# Side-chain requirements for a nanobody against a FeoA-like protein

Much of the site considered here, on a ferrous iron transporter FeoA-like domain-containing protein, consists of a helix and a neighbouring strand on which methionine and leucine side chains lie among polar groups. A binder must cover the nonpolar surface while compensating the polar atoms that it separates from water. All structures and binding effects described here were computed rather than measured.

Target sequence: MKMSDLAVNQQARVLAFAGGDTSYCQQLMAMGMLPNTVFTVLRVAPLGDPIEIDIRGMTLCLRKREANCFIIEAC

Starting nanobody sequence: QLQLVESGGGLVQAGGSLRLSCTASGSGKVMGWFRQGPGKEREFVASIRVSDGITYYVDSVKGRFTISRDNAKNTLYLQMNSLKSEDTAVYYCAAVLSRDIDDELHWGKGTRVTVSS

Co-folded model of the target and the binder:
């Protein structure tokens, strides 16, 4: 499923990396966006981009391009 | 402008240990290590959040590698124990400066680690 399919306050888990060597994917991994990591959607902008999430106590603001780096599932 | 210089790479037998160092001219919000094995894509290894010291590891290195940082020296370490041949790679120090990804990751030059079987 896509990040944009999630509702505010919904939890999801990172399953795998969808993208390769882009700087965005590497930054997200360094910030803890790793397989089996659970995150919570805090806010979704009116157009569905950007999306604000809480991951391991950190708030990340993701754009659609960044959100496509990962395959996720709803918890 | 953040500058990152790695050291500590070398040749080691399987089961052995190495400690990598990365001297930084300043600090990011997150500091970490990536590696690139022969013919492979660069992959995340470990990171540490500078503000509180929380660490993240790729599953393949958990329990074997330990990331740490000396705040006073702006030096990042990666202690690598129980090394395996699949750990052979060029290891890169990296820094994340912003939680909005308006910038690219800042990279060091890399240090080569070779694990002989």
């Amino acid at each position: 499923m896509k990040m944009s399919d999630l509702a505010v306050n919904q939890q999801a888990r990172v399953l795998a990396f969808a993208g390769g060597d882009t700087s965005y994917c590497q930054q997200l991994m360094a910030m803890g966006m790793l397989p089996n990591t659970v995150f919570t959607v805090l806010r979704v902008a009116p157009l569905g981009d950007p999306i604000e999430i809480d991951i391991r106590g950190m708030t990340l603001c993701l754009r659609k391009r960044e959100a496509n780096c990962f395959i996720i599932e709803a918890c | 402008q953040l500058q990152l210089v790695e050291s500590g790479g070398g040749l080691v037998q399987a089961g052995g240990s190495l400690r990598l160092s990365c001297t930084a001219s300043g600090s990011g919000k997150v500091m970490g290590w990536f590696r690139q094995g022969p013919g492979k894509e660069r992959e995340f290894v470990a990171s540490i959040r500078v503000s509180d010291g929380i660490t993240y590891y790729v599953d393949s290195v958990k329990g074997r590698f330990t990331i740490s940082r000396d705040n006073a020296k702006n030096t990042l370490y990666l202690q690598m124990n129980s090394l395996k041949s699949e750990d052979t790679a060029v290891y890169y120090c990296a820094a994340v400066l912003s939680r909005d990804i308006d910038d690219e990751l800042h990279w060091g030059k890399g240090t080569r680690v070779t694990v002989s079987s």

Numbering is sequential along each chain and follows no antibody scheme. Every mutation was made in the nanobody, and each mutant was compared with the template, the best design up to that point.

## 1. I101L, E104N and L105H

Ile101 lay against target Tyr24 and Glu66, and Glu104 against target Ser23. Leu105 touched target Gln26 and Gln27, while its backbone hydrogen-bonded to Ser23. As long as I101L, E104N and L105H were included, the binder was predicted to underperform the template.

No reliable complex emerged, so the loss could not be traced to one mutation or contact. The starting design was retained.

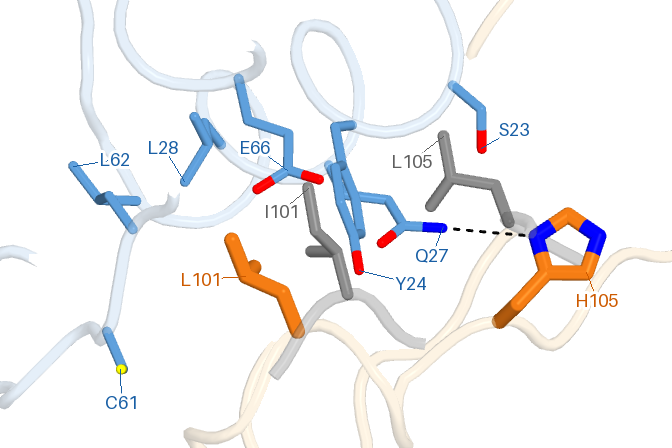
I101L and L105H near target Ser23, Tyr24, Gln27 and Glu66, with old side chains gray, new ones orange and target residues blue. Each close-up shows one of several predicted models, with close polar atoms joined by dashes; the discussion ignores those that don't recur across predictions.

## 2. S47V, R49W and R99W

Ser47 touched target Ala30 and hydrogen-bonded to its backbone, Arg49 rested on target Met58, and Arg99 met target Met31 and bonded to the Thr59 backbone. Predicted binding worsened with S47V, R49W and R99W.

The model could not place this mutant with confidence, and it was set aside. Added bulk may have crowded the interface, although the three effects were inseparable.

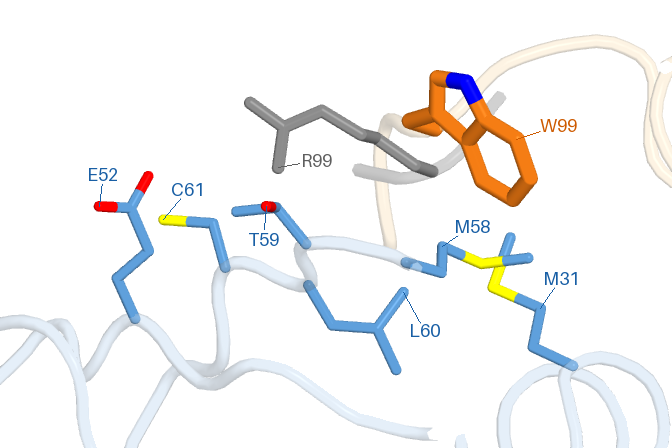
R99W, overlaid on the template's pose, near target Met31, Met58, Thr59 and Cys61.

## 3. K29L, V96I and L105P

Lys29 had no steady partner, Val96 touched target Gln27, and Leu105 engaged target Ser23, Gln26 and Gln27. Modelled in complex with the target, the mutant carrying K29L, V96I and L105P appeared to be a stronger binder, and it became the template.

Leu29 still lacked a steady contact, Ile96 reached target Met31, and Pro105 kept only Gln27. Binder Phe44 gained a backbone hydrogen bond to target Gln26, and binder Asp100 a salt bridge with target Arg63. Better nonpolar packing and a stiffer loop were both plausible contributors.

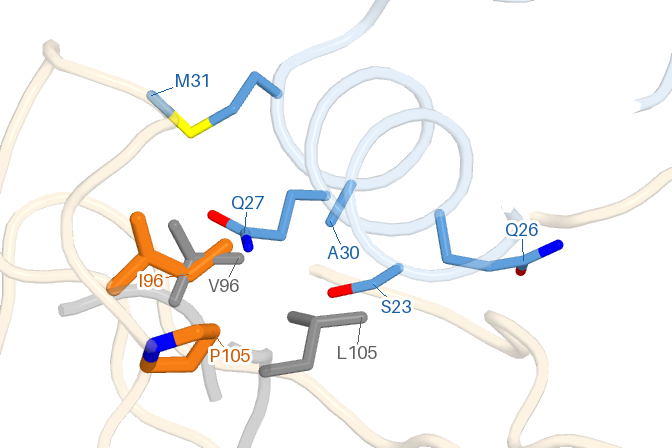
V96I and L105P near target Ser23, Gln26, Gln27 and Met31.

## 4. V30L, S47F and P105Q

In the new template, Val30 touched target Met31, Ser47 bonded to target Ala30, and Pro105 lay on target Gln27. If tested, the combination of V30L, S47F and P105Q would be expected to come out far behind the template.

It had no dependable binding geometry and was dropped. A phenyl ring in place of a small hydroxyl was a likely source of strain, but was not examined alone.

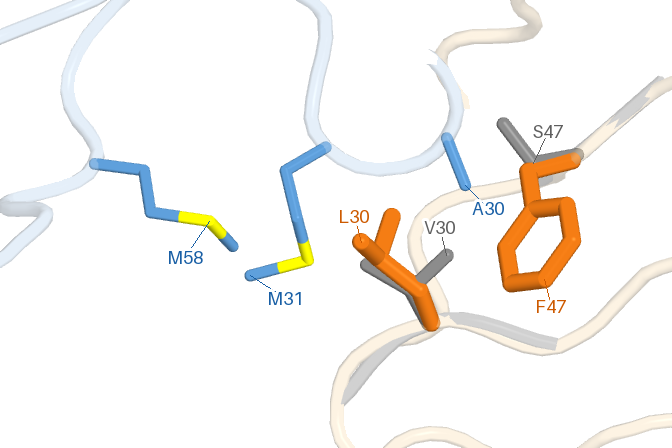
V30L and S47F, overlaid on the template's pose, near target Ala30, Met31 and Met58.

## 5. P105L

P105L restored leucine where proline had contacted target Gln27. Predicted affinity was compromised, and proline was kept.

Leucine touched both target Gln26 and Gln27, yet the backbone bond from binder Phe44 to Gln26 disappeared. The reversion isolated a benefit of Pro105, probably arising from loop shape, since leucine's additional contact did not compensate.

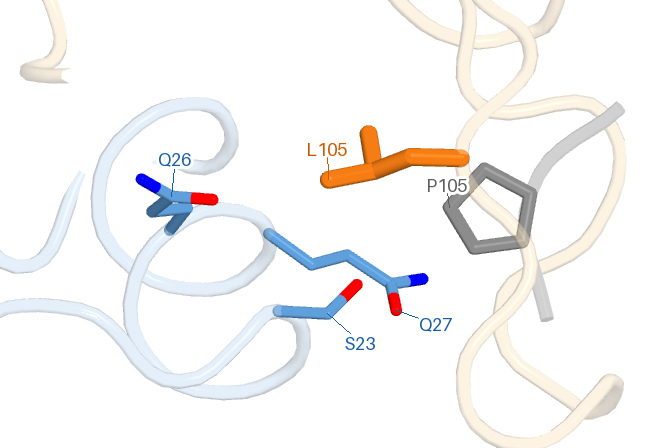
P105L near target Ser23, Gln26 and Gln27.

## 6. S47T

S47T added a methyl group to the serine that bonded to the backbone of target Ala30. The prediction for this mutation was that binding fell sharply.

No credible complex was obtained, and serine stayed. Because threonine retains a hydroxyl, the result suggested too little room for a branched side chain against the target helix.

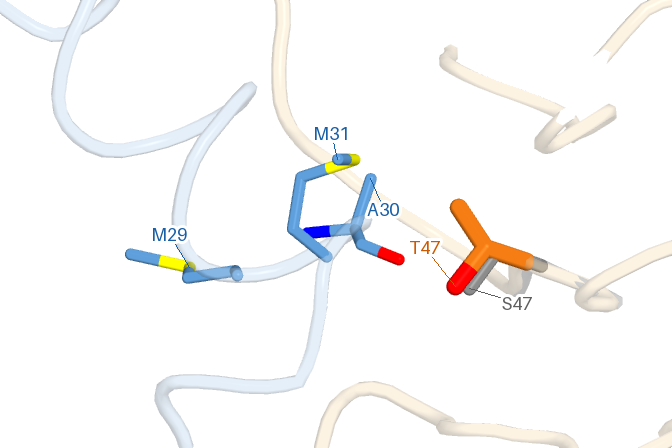
S47T, overlaid on the template's pose, near target Met29, Ala30 and Met31.

## 7. R49I

Arg49 leaned on target Met58 and hydrogen-bonded to the backbone of target Arg56. With R49I included, the binder was expected to track the template closely.

Isoleucine preserved the methionine contact without the hydrogen bond, implying that aliphatic packing could suffice here. The template kept arginine.

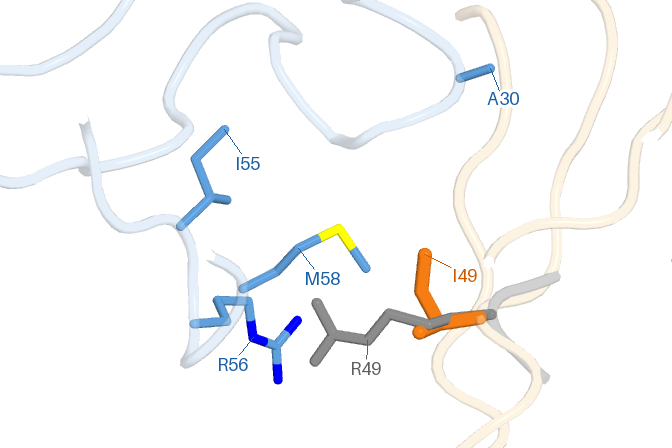
R49I near target Ile55, Arg56 and Met58.

## 8. R99Y

R99Y replaced the arginine lying along Thr59 of the target strand. Computed binding worsened greatly, and the mutation was discarded.

The mutant's placement was too uncertain to reveal new contacts. A rigid ring may have been unable to follow the path of the flexible arginine.

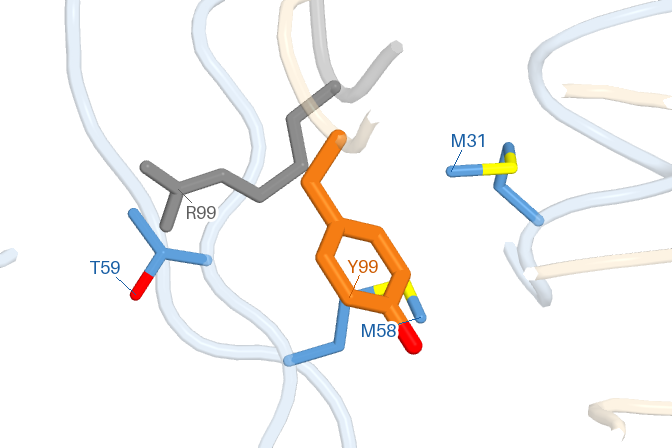
R99Y, overlaid on the template's pose, near target Met31, Met58 and Thr59.

## 9. E104P

Glu104 made no persistent contact with the target in this template. The E104P mutant, modelled in the complex, seemed a much stronger binder and was adopted as the template.

Pro104 only grazed target Gln27, while binder Arg49 gained packing against target Arg56. These modest changes hardly explained so large an effect. Consecutive prolines may have held the loop in its binding conformation, and removing a negative charge may also have helped.

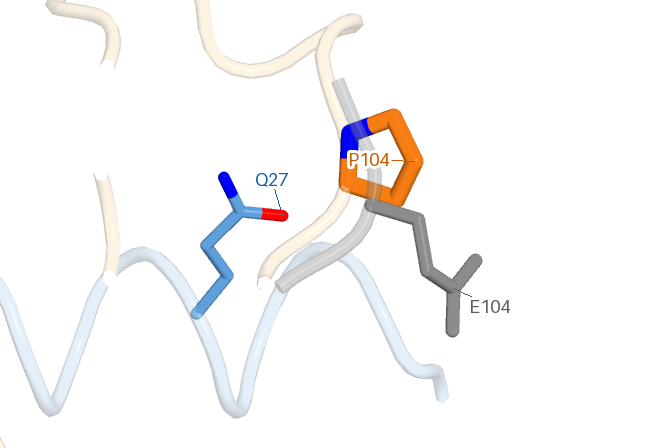
E104P near target Gln27.

## 10. L29T

L29T placed a smaller, polar residue where leucine had just brushed target Met58. In a test, this mutant would be expected to finish level with the template, which was left unchanged.

Thr29 lightly touched target Met31 and Met58, consistent with a peripheral position. The salt bridge from binder Asp100 to target Arg63 was lost without evident cost.

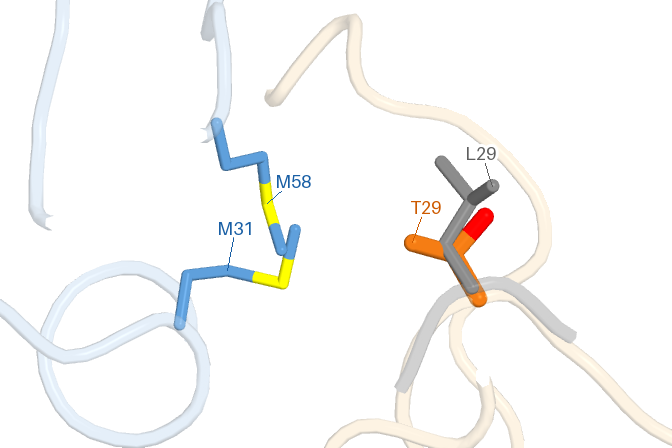
L29T near target Met31 and Met58.

## 11. I101L

Ile101 nestled among target Tyr24, Gln27, Leu28, Leu62 and Glu66, and shared a main-chain hydrogen bond with target Cys61. Computed affinity for I101L was reduced, so isoleucine remained.

Leucine gained target Met31 and a backbone bond to Gln27, but lost Tyr24, Leu62 and the Cys61 bond. As the two residues are isomers, the position of the branch probably determined how the loop sat against the strand.

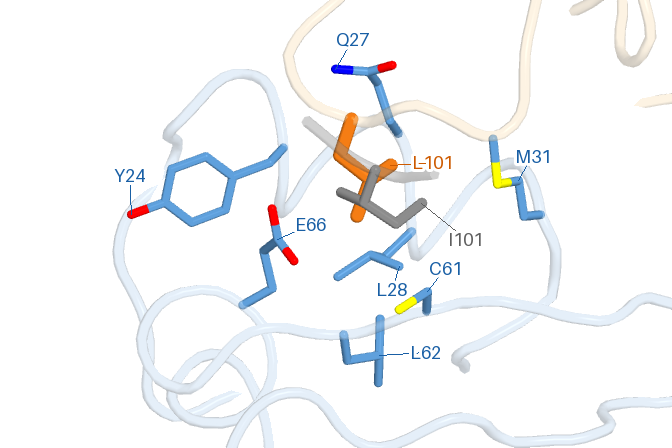
I101L near target Tyr24, Gln27, Leu28, Met31, Cys61 and Leu62.

## 12. R49W

Arg49 now contacted target Arg56 and Met58 and bonded to the Arg56 backbone. For R49W, the prediction was a steep drop in binding, and it was not carried forward.

Tryptophan kept Met58 but exchanged Arg56 for packing and hydrogen bonding with target Met31, which binder Val30 no longer touched. Since isoleucine had been tolerated without the Arg56 bond, disturbance of neighbours by the bulky indole was the likelier cause.

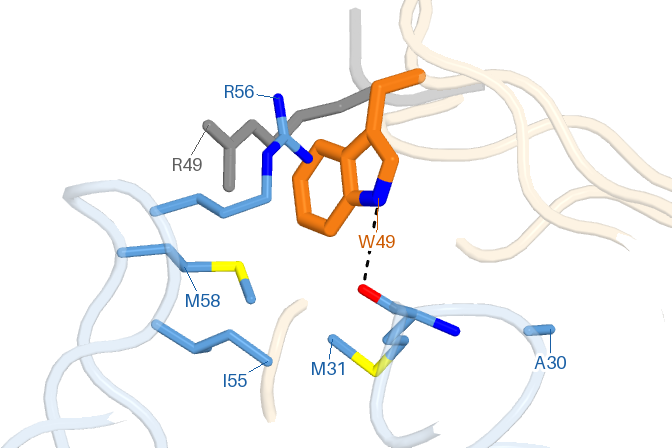
R49W near target Met31, Arg56 and Met58.

## 13. R99N

Arg99 lay against target Thr59, and its main chain paired with that of target Cys61. As long as R99N was present, the binder was predicted to fall far short of the template, so arginine was retained.

Asparagine bonded to the Thr59 backbone, but the original packing and the Cys61 pairing were gone. Together with the aromatic replacements, this suggested a need for a long, flexible side chain.

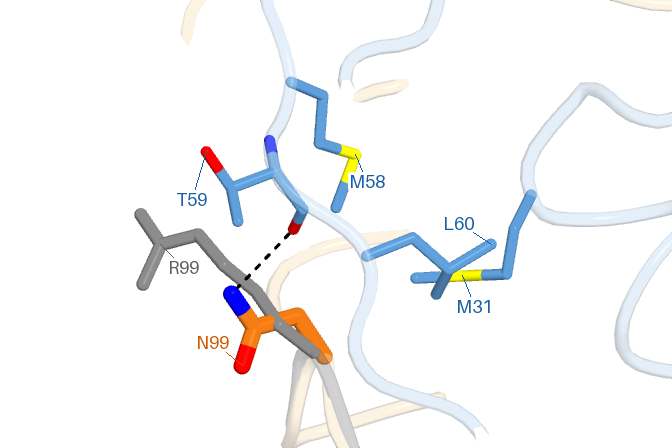
R99N near target Met58, Thr59 and Leu60.

## 14. D103N

D103N neutralised an aspartate whose backbone hydrogen-bonded to target Gln27. Predicted binding improved with this mutation, and the mutant became the template.

Asn103 kept the same bond. Binder Glu41 gained contact with target Asp21, while some other contacts lapsed, including the salt bridge of binder Asp100. These changes did not explain the gain, though less repulsion within an acidic loop might.

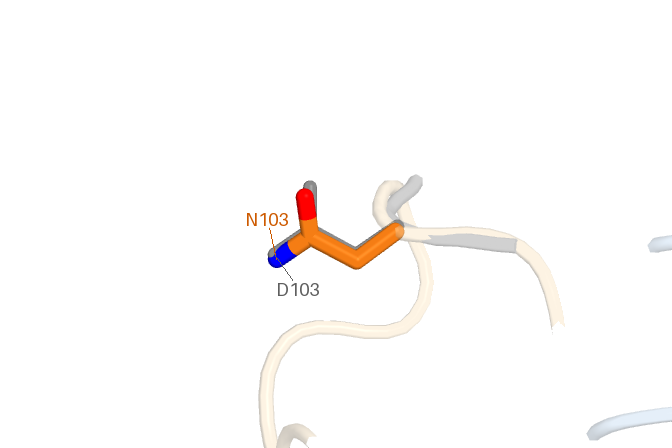
D103N, with no target residue near enough to be drawn.

## 15. S47Q

S47Q lengthened the polar side chain that touched target Ala30 and bonded to its backbone. Modelled with the target, the mutant appeared to be a far weaker binder and was rejected.

It adopted no trustworthy orientation. Glutamine, like threonine, can form hydrogen bonds, so size again seemed the limitation, in keeping with the mutants containing valine or phenylalanine here.

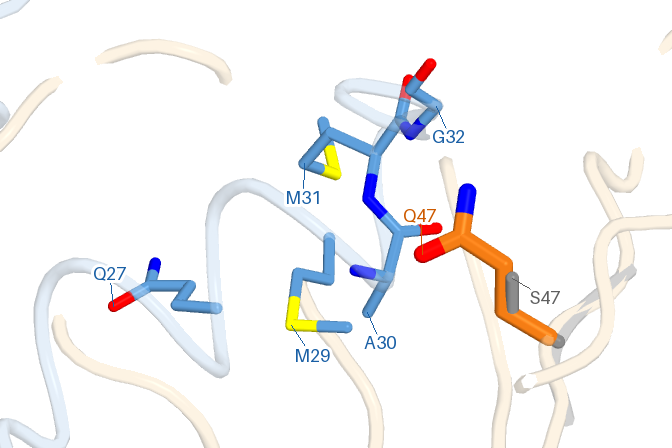
S47Q, overlaid on the template's pose, near target Met29, Ala30, Met31 and Gly32.

## 16. S98R, I101P and P104I

Ser98 and Pro104 made marginal contact with target Met31 and Gln27, respectively, whereas Ile101 sat among target Tyr24, Gln27, Leu28 and Leu62 and paired with Cys61. If tested together, S98R, I101P and P104I would be expected to trail the template by a wide margin.

No convincing complex was found, and the template stood. Proline at 101 would remove a backbone donor and isoleucine at 104 would loosen the loop, but none of the three mutations could be singled out.

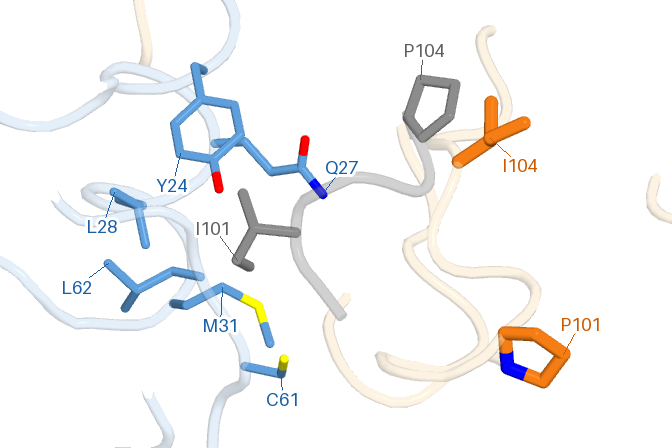
I101P and P104I, overlaid on the template's pose, near target Tyr24, Gln27, Leu28 and Cys61.

## The resulting design and the preferences of the site

The best design was mutant 14, which carried K29L, V96I, D103N, E104P and L105P and was predicted to bind far better than the starting nanobody, with a confidently modelled interface.

Final sequence: QLQLVESGGGLVQAGGSLRLSCTASGSGLVMGWFRQGPGKEREFVASIRVSDGITYYVDSVKGRFTISRDNAKNTLYLQMNSLKSEDTAVYYCAAILSRDIDNPPHWGKGTRVTVSS

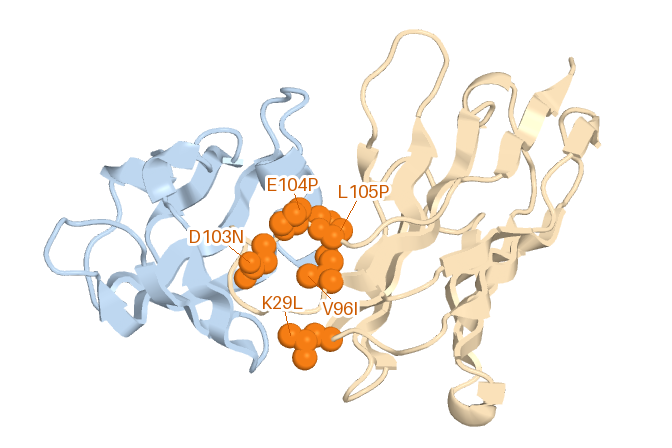
The whole final complex, with the target pale blue, the binder pale orange and side chains that differ from the start as orange spheres.

Against the target helix, the predictions favored a small serine at binder position 47, bonded to the backbone of target Ala30. Around it, binder Val30, Phe34, Phe44, Tyr56 and Ile96 supplied aliphatic and aromatic cover, although none was varied alone. Along the strand, they favored the long Arg99 and the β-branched Ile101, both paired through their main chains with target Cys61. Further along that binder loop, neutral Asn103 and prolines at 104 and 105 were preferred, perhaps for their effects on charge and conformation.

Binder position 49 accepted arginine or isoleucine against target Met58, and position 29 accepted leucine or threonine. The predictions argued against enlarging residue 47, placing tryptophan at 49, using a short or aromatic residue at 99, or substituting leucine at 101 or 105.